Mutating an antibody Fv against ribosomal protein uL22

The target was large ribosomal subunit protein uL22: MEVTAKMRFTGISARKARLVVNEVRGMHALEAVDMLRHMPQRAAGVLAGTITSALHNASENLGLDQDDMYIKAVYADQAPMRRWRRFAGRGRFKPWRRRSSHITVVLDEVDAADDWLEEGI

The starting Fv, numbered sequentially along each chain, was: VH: QVQLQQSGPEVVKPGASVKMSCKASGYTFTRYFMHWVRQKPGQGLDWIGYILVGKGNTDYDEKFKGKATLTSDTSTSTAYMELSSLRSEDTAVYYCARLYYPDSRRPIFAYWGQGTLVTVSS VL: DIVMTQSPDSLAVSLGERVTMNCKSSQSLAKGFLGVLLLAWYQQKPGQSPKLLIYWGSVLASGVPDRFSGSGSGTDFTLTISSVQAEDVAVYYCQQTLSGATFGGGTKLEIK

Predicted complex (target, then binder):
Amino acid sequence: MEVTAKMRFTGISARKARLVVNEVRGMHALEAVDMLRHMPQRAAGVLAGTITSALHNASENLGLDQDDMYIKAVYADQAPMRRWRRFAGRGRFKPWRRRSSHITVVLDEVDAADDWLEEGI
Amino acid sequence: QVQLQQSGPEVVKPGASVKMSCKASGYTFTRYFMHWVRQKPGQGLDWIGYILVGKGNTDYDEKFKGKATLTSDTSTSTAYMELSSLRSEDTAVYYCARLYYPDSRRPIFAYWGQGTLVTVSS
Amino acid sequence: DIVMTQSPDSLAVSLGERVTMNCKSSQSLAKGFLGVLLLAWYQQKPGQSPKLLIYWGSVLASGVPDRFSGSGSGTDFTLTISSVQAEDVAVYYCQQTLSGATFGGGTKLEIK
Repeated sequence: MEVTAKMRFTGISARKARLVVNEVRGMHALEAVDMLRHMPQRAAGVLAGTITSALHNASENLGLDQDDMYIKAVYADQAPMRRWRRFAGRGRFKPWRRRSSHITVVLDEVDAADDWLEEGI
Repeated sequence: QVQLQQSGPEVVKPGASVKMSCKASGYTFTRYFMHWVRQKPGQGLDWIGYILVGKGNTDYDEKFKGKATLTSDTSTSTAYMELSSLRSEDTAVYYCARLYYPDSRRPIFAYWGQGTLVTVSS
Repeated sequence: DIVMTQSPDSLAVSLGERVTMNCKSSQSLAKGFLGVLLLAWYQQKPGQSPKLLIYWGSVLASGVPDRFSGSGSGTDFTLTISSVQAEDVAVYYCQQTLSGATFGGGTKLEIK
């Protein structure tokens, strides 16, 4: 059974987020959370929180065992770029661009230890 | 509480075989690989191999191929190791160990049995 | 095969002293660019089975006192005990977790 969580407008560029996201794809979900909590990147903290949200949904809403969950899919998408008006009215308008991303995690069940050798299911 | 309870010490003659057990409790037995590690007297730790206790698939370090045979019984949550054609240099303590995480590709041994001493003497 | 080399083979220190011991791998144990080290440390007290102290190079296992710490870079690793206590008499092993499991030869810690 698949469980999805998403964190929108993380304040992290998709490029920076993908460095972290790609390192945990296919991992046991609890292992991934523990590893991410010990990484210095801001994207690691955000991703750990997103996976934790999916794990809580799996256990609390669906009765699944968190120990059986792996990261079936995880990705970062570029968020729509926001343009802020720093000064209302007339005059020179300094463009301001701040890149952001949305992080999506999909968890699924793994029934036995030998399934870990076939990671990337 | 995760526990790995190993069978008692064995004294055997050269050329004999021995089969020892490791009974697991406090977790879902089939979720984790069971690993085995040797420690000769006064020496360090040598990884022997693992078993996927659910399907029975095994992998061994090269020096233990043909020496060690790993099996399991899921109905009793017990893993076994049989050592064959024992020689005096096989005298050691043998441990079973379970991983911290289920993924055997990053084997972090969080839980250890108390060890089974095998003494091979003439 | 990954070779793990520990030094020194043994050391003796007074109670309360700071101790460092070293482990070196024949190839990098760094996972990607993210700073996680695929290295564990174990403590084995006389007559006991090994006990996990540290994983991922620096993360303390549950129940391990904070006087223990691990650090390192891709091939060079250090276990530190900030203030040695009597119960720390043991042999300490490093282990690579990158490809199978290979242990170092151990460092024996004694109290003077």

All structures and binding effects described here were predicted by computation, not measured in experiments.

The first candidate, light-chain L34G, improved predicted binding. The leucine, in CDR-L1, had rested against target V20, E23, M39 and Q41, whereas the glycine made no lasting contact. Other light-chain residues gained, however: the G32 backbone hydrogen-bonded to target E23, F33 met target L19, and W56 met target H38. A small, flexible residue may have let the loop settle more favorably. This candidate became the working design.

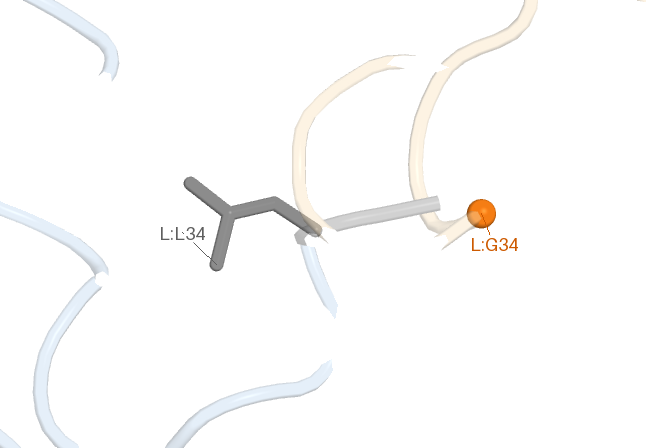
Light-chain L34G, with the old binder laid onto the new pose, the old residue gray and the new orange; target residues, otherwise blue, are too distant to be drawn. In every panel, a dashed line is a polar contact in that particular model; only those that persist from model to model count as bonds in the text.

Heavy-chain Y101W with light-chain G35R/V59R greatly reduced predicted binding. In CDR-H3, Y101 had lain against target E31 and hydrogen-bonded to target D34, while both light-chain positions had bordered target H38. No reliable pose emerged, so the new contacts were unknown. Every replacement added bulk, making crowding plausible, but none could be blamed individually. The working design was retained.

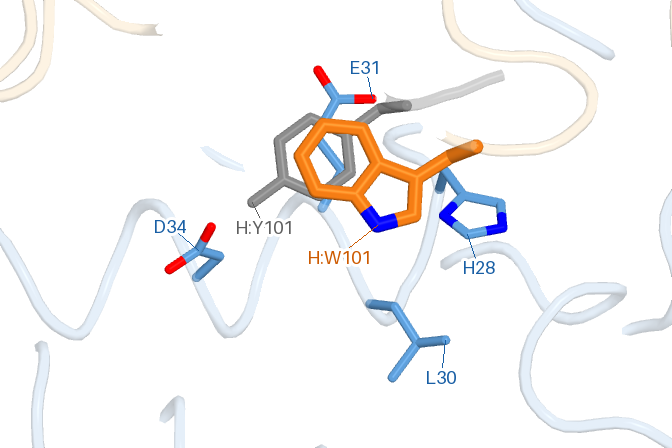
Heavy-chain Y101W with target H28, L30, E31 and D34.

With heavy-chain F33M/P102T and light-chain G32A, predicted binding was reduced. Heavy-chain M33 kept the phenylalanine's contact with target L117, and T102 added hydrogen bonds to target E31. The backbone bond from light-chain position 32 switched from target E23 to Q41. The Fv also moved, and heavy-chain R31 lost its salt bridge to target D65. The rearrangement may have cost more than the new bonds supplied, and the mutations were dropped.

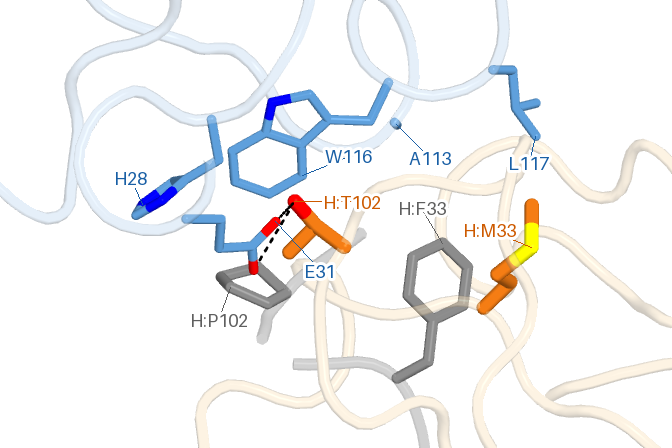
Heavy-chain F33M/P102T with target H28, E31, A113, W116 and L117.

Heavy-chain F29K/Y100W/D103S improved predicted binding. In CDR-H1, F29 had lacked a stable partner, but K29 formed salt bridges with target D65, D67 and D68, while heavy-chain R31 traded target D65 for D111. In CDR-H3, D103 had sat near the likewise negative target E31, whereas S103 hydrogen-bonded to target D67 and D68. Position 100 made no lasting contact before or after. Adding a positive charge and removing a negative one probably suited this acidic surface, though their contributions were not separated. All three mutations entered the working design.

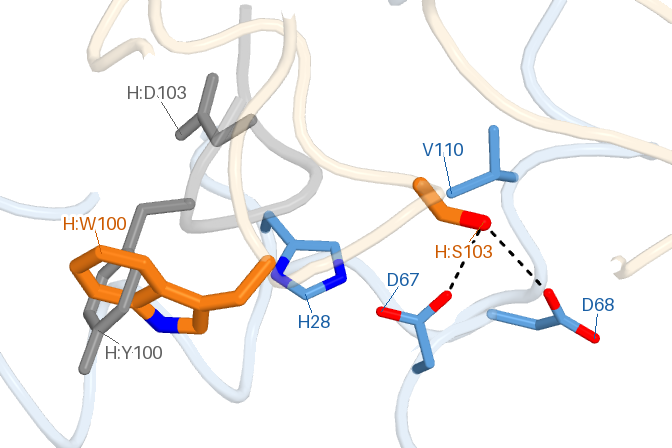
Heavy-chain Y100W/D103S with target H28, D67, D68 and V110, the old binder laid onto the new pose.

Heavy-chain S103R/S104P with light-chain G32S sharply reduced predicted binding. In an altered pose, R103 gave up the serine's bonds to target D67 and D68 for salt bridges to target E31 and E119. P104 lost the contact with target H28 and the hydrogen bond to E31, while light-chain S32 bonded to target E23 instead of Q41. The new salt bridges apparently could not replace the network made by the CDR-H3 serines. The candidate was discarded.

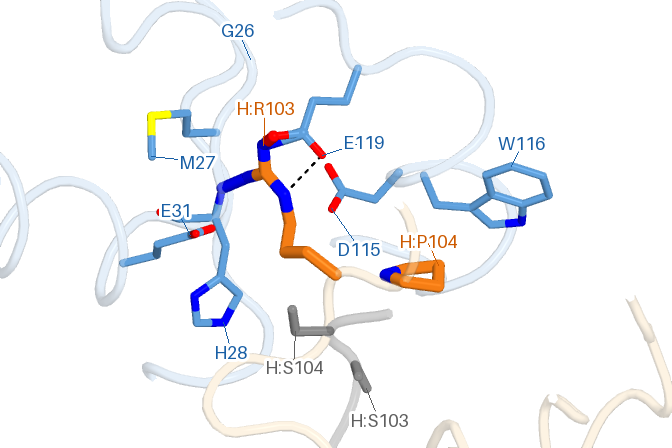
Heavy-chain S103R/S104P with target M27, H28, E31, W116 and E119, the old binder laid onto the new pose.

For heavy-chain Y101E/S103L/P107G, predicted binding was greatly reduced. E101 lost the tyrosine's contacts with target L30, E31 and D34 and brought a negative charge close to target D67. L103 touched target H28 and V110 but lacked the serine's hydrogen bonds, and G107 lost the proline's contact with target I121. Repulsion, missing bonds and a looser loop could all have contributed, and none of the mutations was kept.

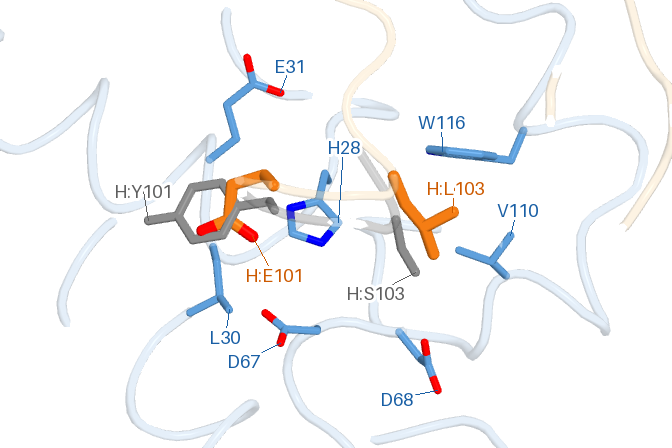
Heavy-chain Y101E/S103L with target H28, L30, E31, D67, D68 and V110.

Heavy-chain K29R/S104L/R105Q reduced predicted binding. As the Fv repositioned, R29 kept a salt bridge only to target D68, although it also bonded to the D67 backbone. L104 left target H28 and E31 for L117, and Q105 lost the arginine's hydrogen bonds to the target backbone at W116, L117 and G120. These polar losses offered a likely explanation, and the working design stood.

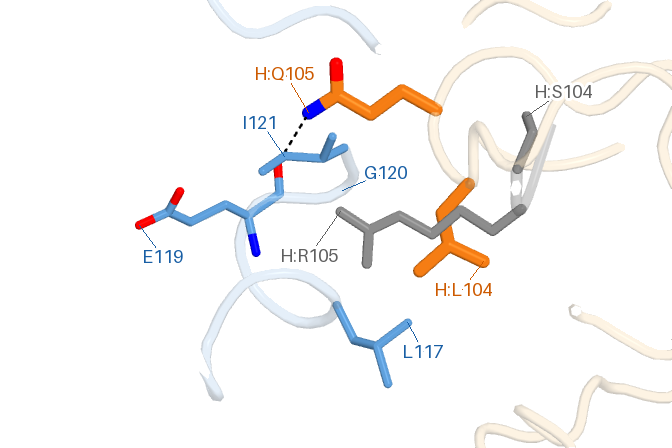
Heavy-chain S104L/R105Q with target L117, E119, G120 and I121, the old binder laid onto the new pose.

Heavy-chain R31N/Y50W/D59S left predicted binding essentially unchanged. N31 replaced the salt bridge to target D111 with a hydrogen bond. In CDR-H2, W50 lost the tyrosine's contact with target I121 and only grazed L117 and G120, while S59 gave up marginal contacts. These positions seemed tolerant, unless opposing effects had cancelled. The mutations were not carried forward.

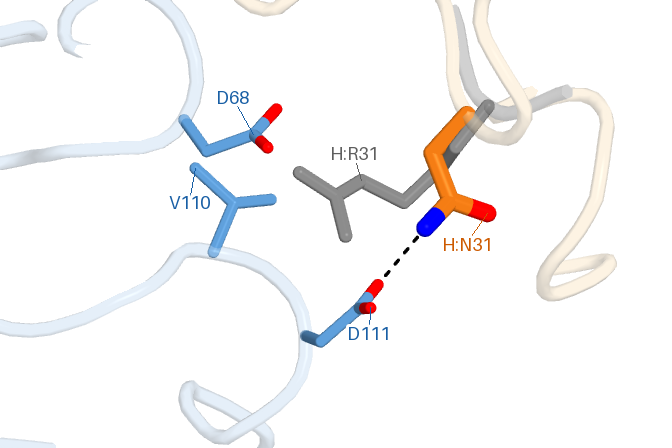
Heavy-chain R31N with target D68, V110 and D111.

After heavy-chain K29H/D59A/Y101L, predicted binding was again about unchanged. H29 offered a hydrogen bond to target D65 in place of the lysine's salt bridges, and position 59 remained peripheral. L101 lost the bond to target D34 but still covered target H28, L30 and E31, while heavy-chain W100 gained contact with target E31 and D34. Nonpolar contact at position 101 may therefore have mattered more than the hydroxyl. The working design was kept.

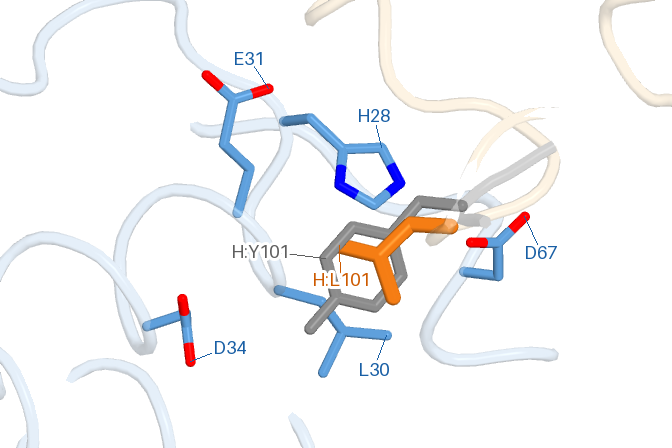
Heavy-chain Y101L with target H28, L30, E31, D34 and D67.

Combining heavy-chain K55R/R106H with light-chain G100K reduced predicted binding. R55 kept a bond to the target D111 backbone but lost the salt bridge to D114 and the contact with L117. H106 touched target M27 instead of pairing with E31, and light-chain K100, in CDR-L3, found no partner. Heavy-chain K29 and S103 also lost some bonding to target D68 and D67, respectively, so the cost may have been spread across several sites. The candidate was set aside.

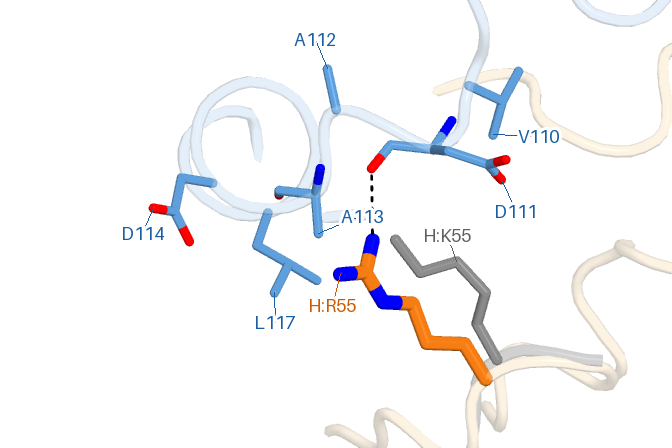
Heavy-chain K55R with target V110, D111, A112, A113, D114 and L117.

On its own, heavy-chain P107F reduced predicted binding. The proline had leaned against target I121, but the larger phenylalanine held no contact. Heavy-chain L52 also lost touch with target L117, and heavy-chain R105 lost its bond to that residue's backbone. Proline's rigid ring probably helped shape CDR-H3 against the target's C-terminal tail, and it stayed in the working design.

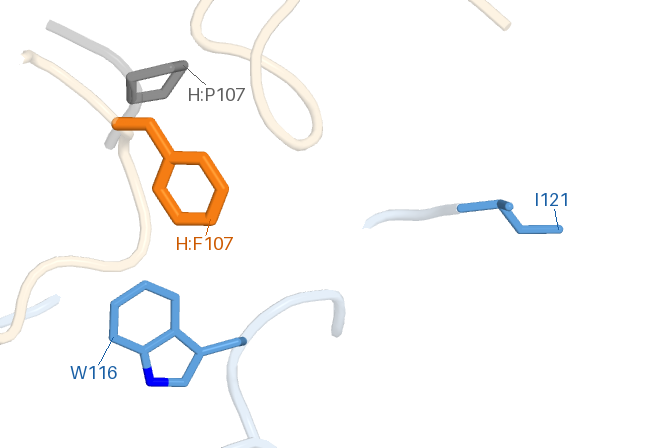
Heavy-chain P107F with target W116 and I121.

With heavy-chain Y50K/S104G and light-chain F33N, predicted binding was greatly reduced. Heavy-chain Y50 had contacted target I121, S104 had hydrogen-bonded to target E31, and light-chain F33 had lain against target L19 and Q41. Removing aromatic rings and a hydroxyl may have loosened separate parts of the interface at once, but the complex was too uncertain to show this. The mutations were dropped.

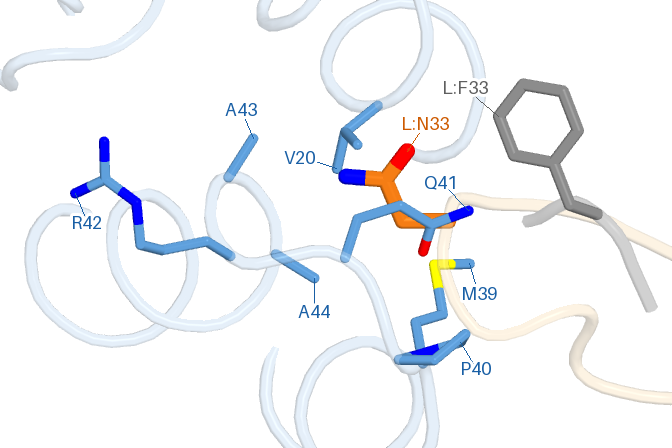
Light-chain F33N laid onto the earlier design's pose, with target V20 and M39 through A44.

Heavy-chain N57D/R106S with light-chain L38R improved predicted binding. In CDR-L1, L38 had only brushed target M35, whereas R38 formed a salt bridge with target E23 and hydrogen-bonded to its backbone. The light-chain G34 backbone gained bonds to target E23 and Q41. Heavy-chain S106 replaced the salt bridge to target E31 with a hydrogen bond, and D57 lost the asparagine's contact with target L117. The network around target E23 plausibly outweighed the losses, although no mutation was tested alone. This candidate became the working design.

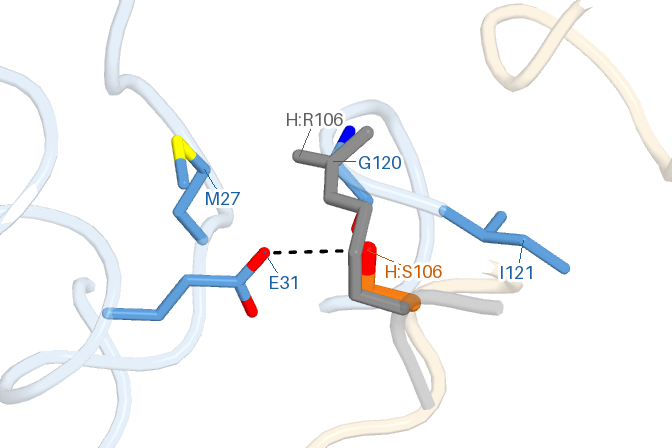
Heavy-chain R106S with target M27, E31, G120 and I121.

Heavy-chain S103R/S104G with light-chain V36M reduced predicted binding. The Fv moved, and R103 formed a salt bridge with target D68 but lost the serine's hydrogen bonds. G104 only skimmed target H28 and E31. Light-chain M36 preserved the valine's contacts with target M35 and M39 and added a backbone bond to E23. Losing the serines again seemed the likeliest cost, and the candidate was not adopted.

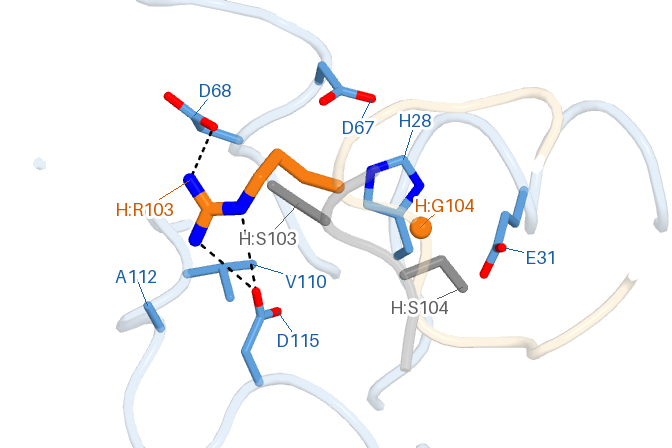
Heavy-chain S103R/S104G with target H28, E31, D67, D68 and V110.

When heavy-chain S103Y was tried alone, predicted binding was reduced. The tyrosine spread across target H28, D67, D68, V110 and W116, yet made none of the serine's hydrogen bonds. Heavy-chain K29 also lost its salt bridge to target D67. As the arginine and leucine candidates had hinted, a small, well-placed polar group appeared to suit this site better than broad contact. Serine was retained.

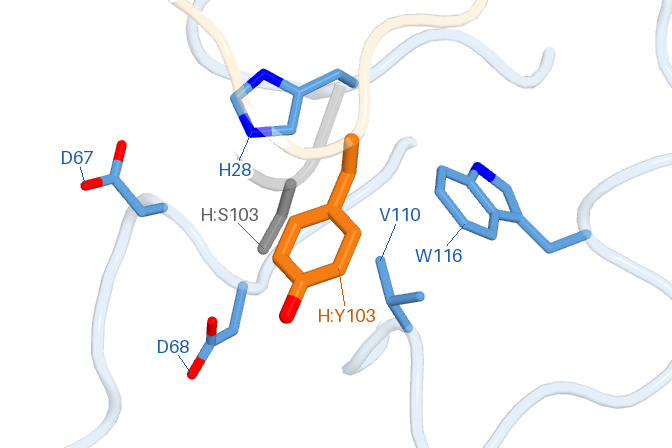
Heavy-chain S103Y with target H28, D67, D68, V110 and W116.

Heavy-chain I108T greatly reduced predicted binding. The isoleucine had only grazed target E31 and the threonine made no lasting contact, so the contacts did not explain so large an effect. The nonpolar side chain may have supported CDR-H3 from within. The mutation was dropped.

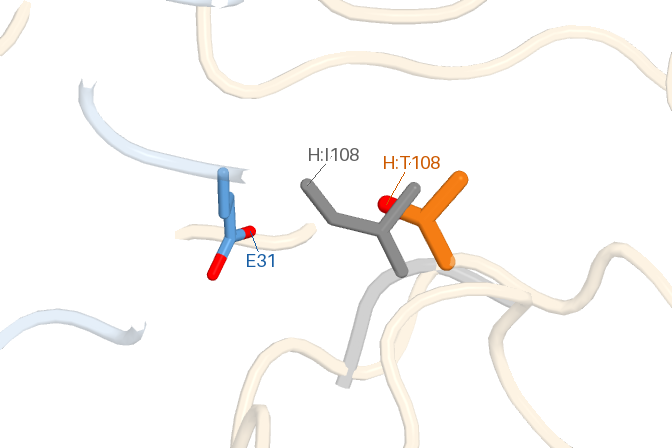
Heavy-chain I108T with target E31.

The best design overall carried heavy-chain F29K/N57D/Y100W/D103S/R106S and light-chain L34G/L38R. Its predicted binding was greatly improved over the start, and its interface was modelled with confidence.

Its sequence was: VH: QVQLQQSGPEVVKPGASVKMSCKASGYTKTRYFMHWVRQKPGQGLDWIGYILVGKGDTDYDEKFKGKATLTSDTSTSTAYMELSSLRSEDTAVYYCARLWYPSSRSPIFAYWGQGTLVTVSS VL: DIVMTQSPDSLAVSLGERVTMNCKSSQSLAKGFGGVLRLAWYQQKPGQSPKLLIYWGSVLASGVPDRFSGSGSGTDFTLTISSVQAEDVAVYYCQQTLSGATFGGGTKLEIK

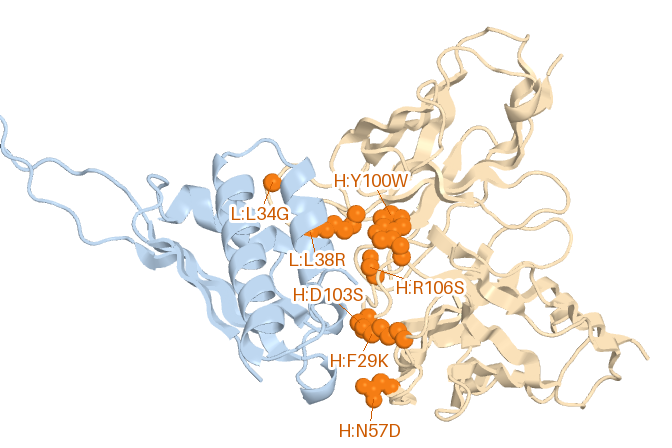
The final complex, with the target pale blue, the binder pale orange and the side chains that differ from the start as orange spheres.

Against this acidic target, the predictions favored positive or small polar side chains facing the carboxylates. Heavy-chain K29 and R31 together covered target D65, D67, D68 and D111, although neutral hydrogen-bonding replacements were tolerated in combination, and light-chain R38 paired with target E23. In CDR-H3, serines at 103, 104 and 106 bonded to target D67, D68 or E31, with the clearest evidence for S103. The favored loop also had tyrosine or leucine at 101 against target H28 and L30, R105 and P107 along the target's tail, and isoleucine at 108.

On the light chain, the predictions favored glycine over leucine at 34, in a design that kept nonpolar F33, V36, W56 and V59 against target L19, M35, H38 and M39. On the heavy chain, they argued against bulk at 103, phenylalanine at 107 and threonine at 108. Less directly, because other mutations came alongside, they also argued against acidic residues at heavy-chain 101 or 103 and against giving up the serine at 104.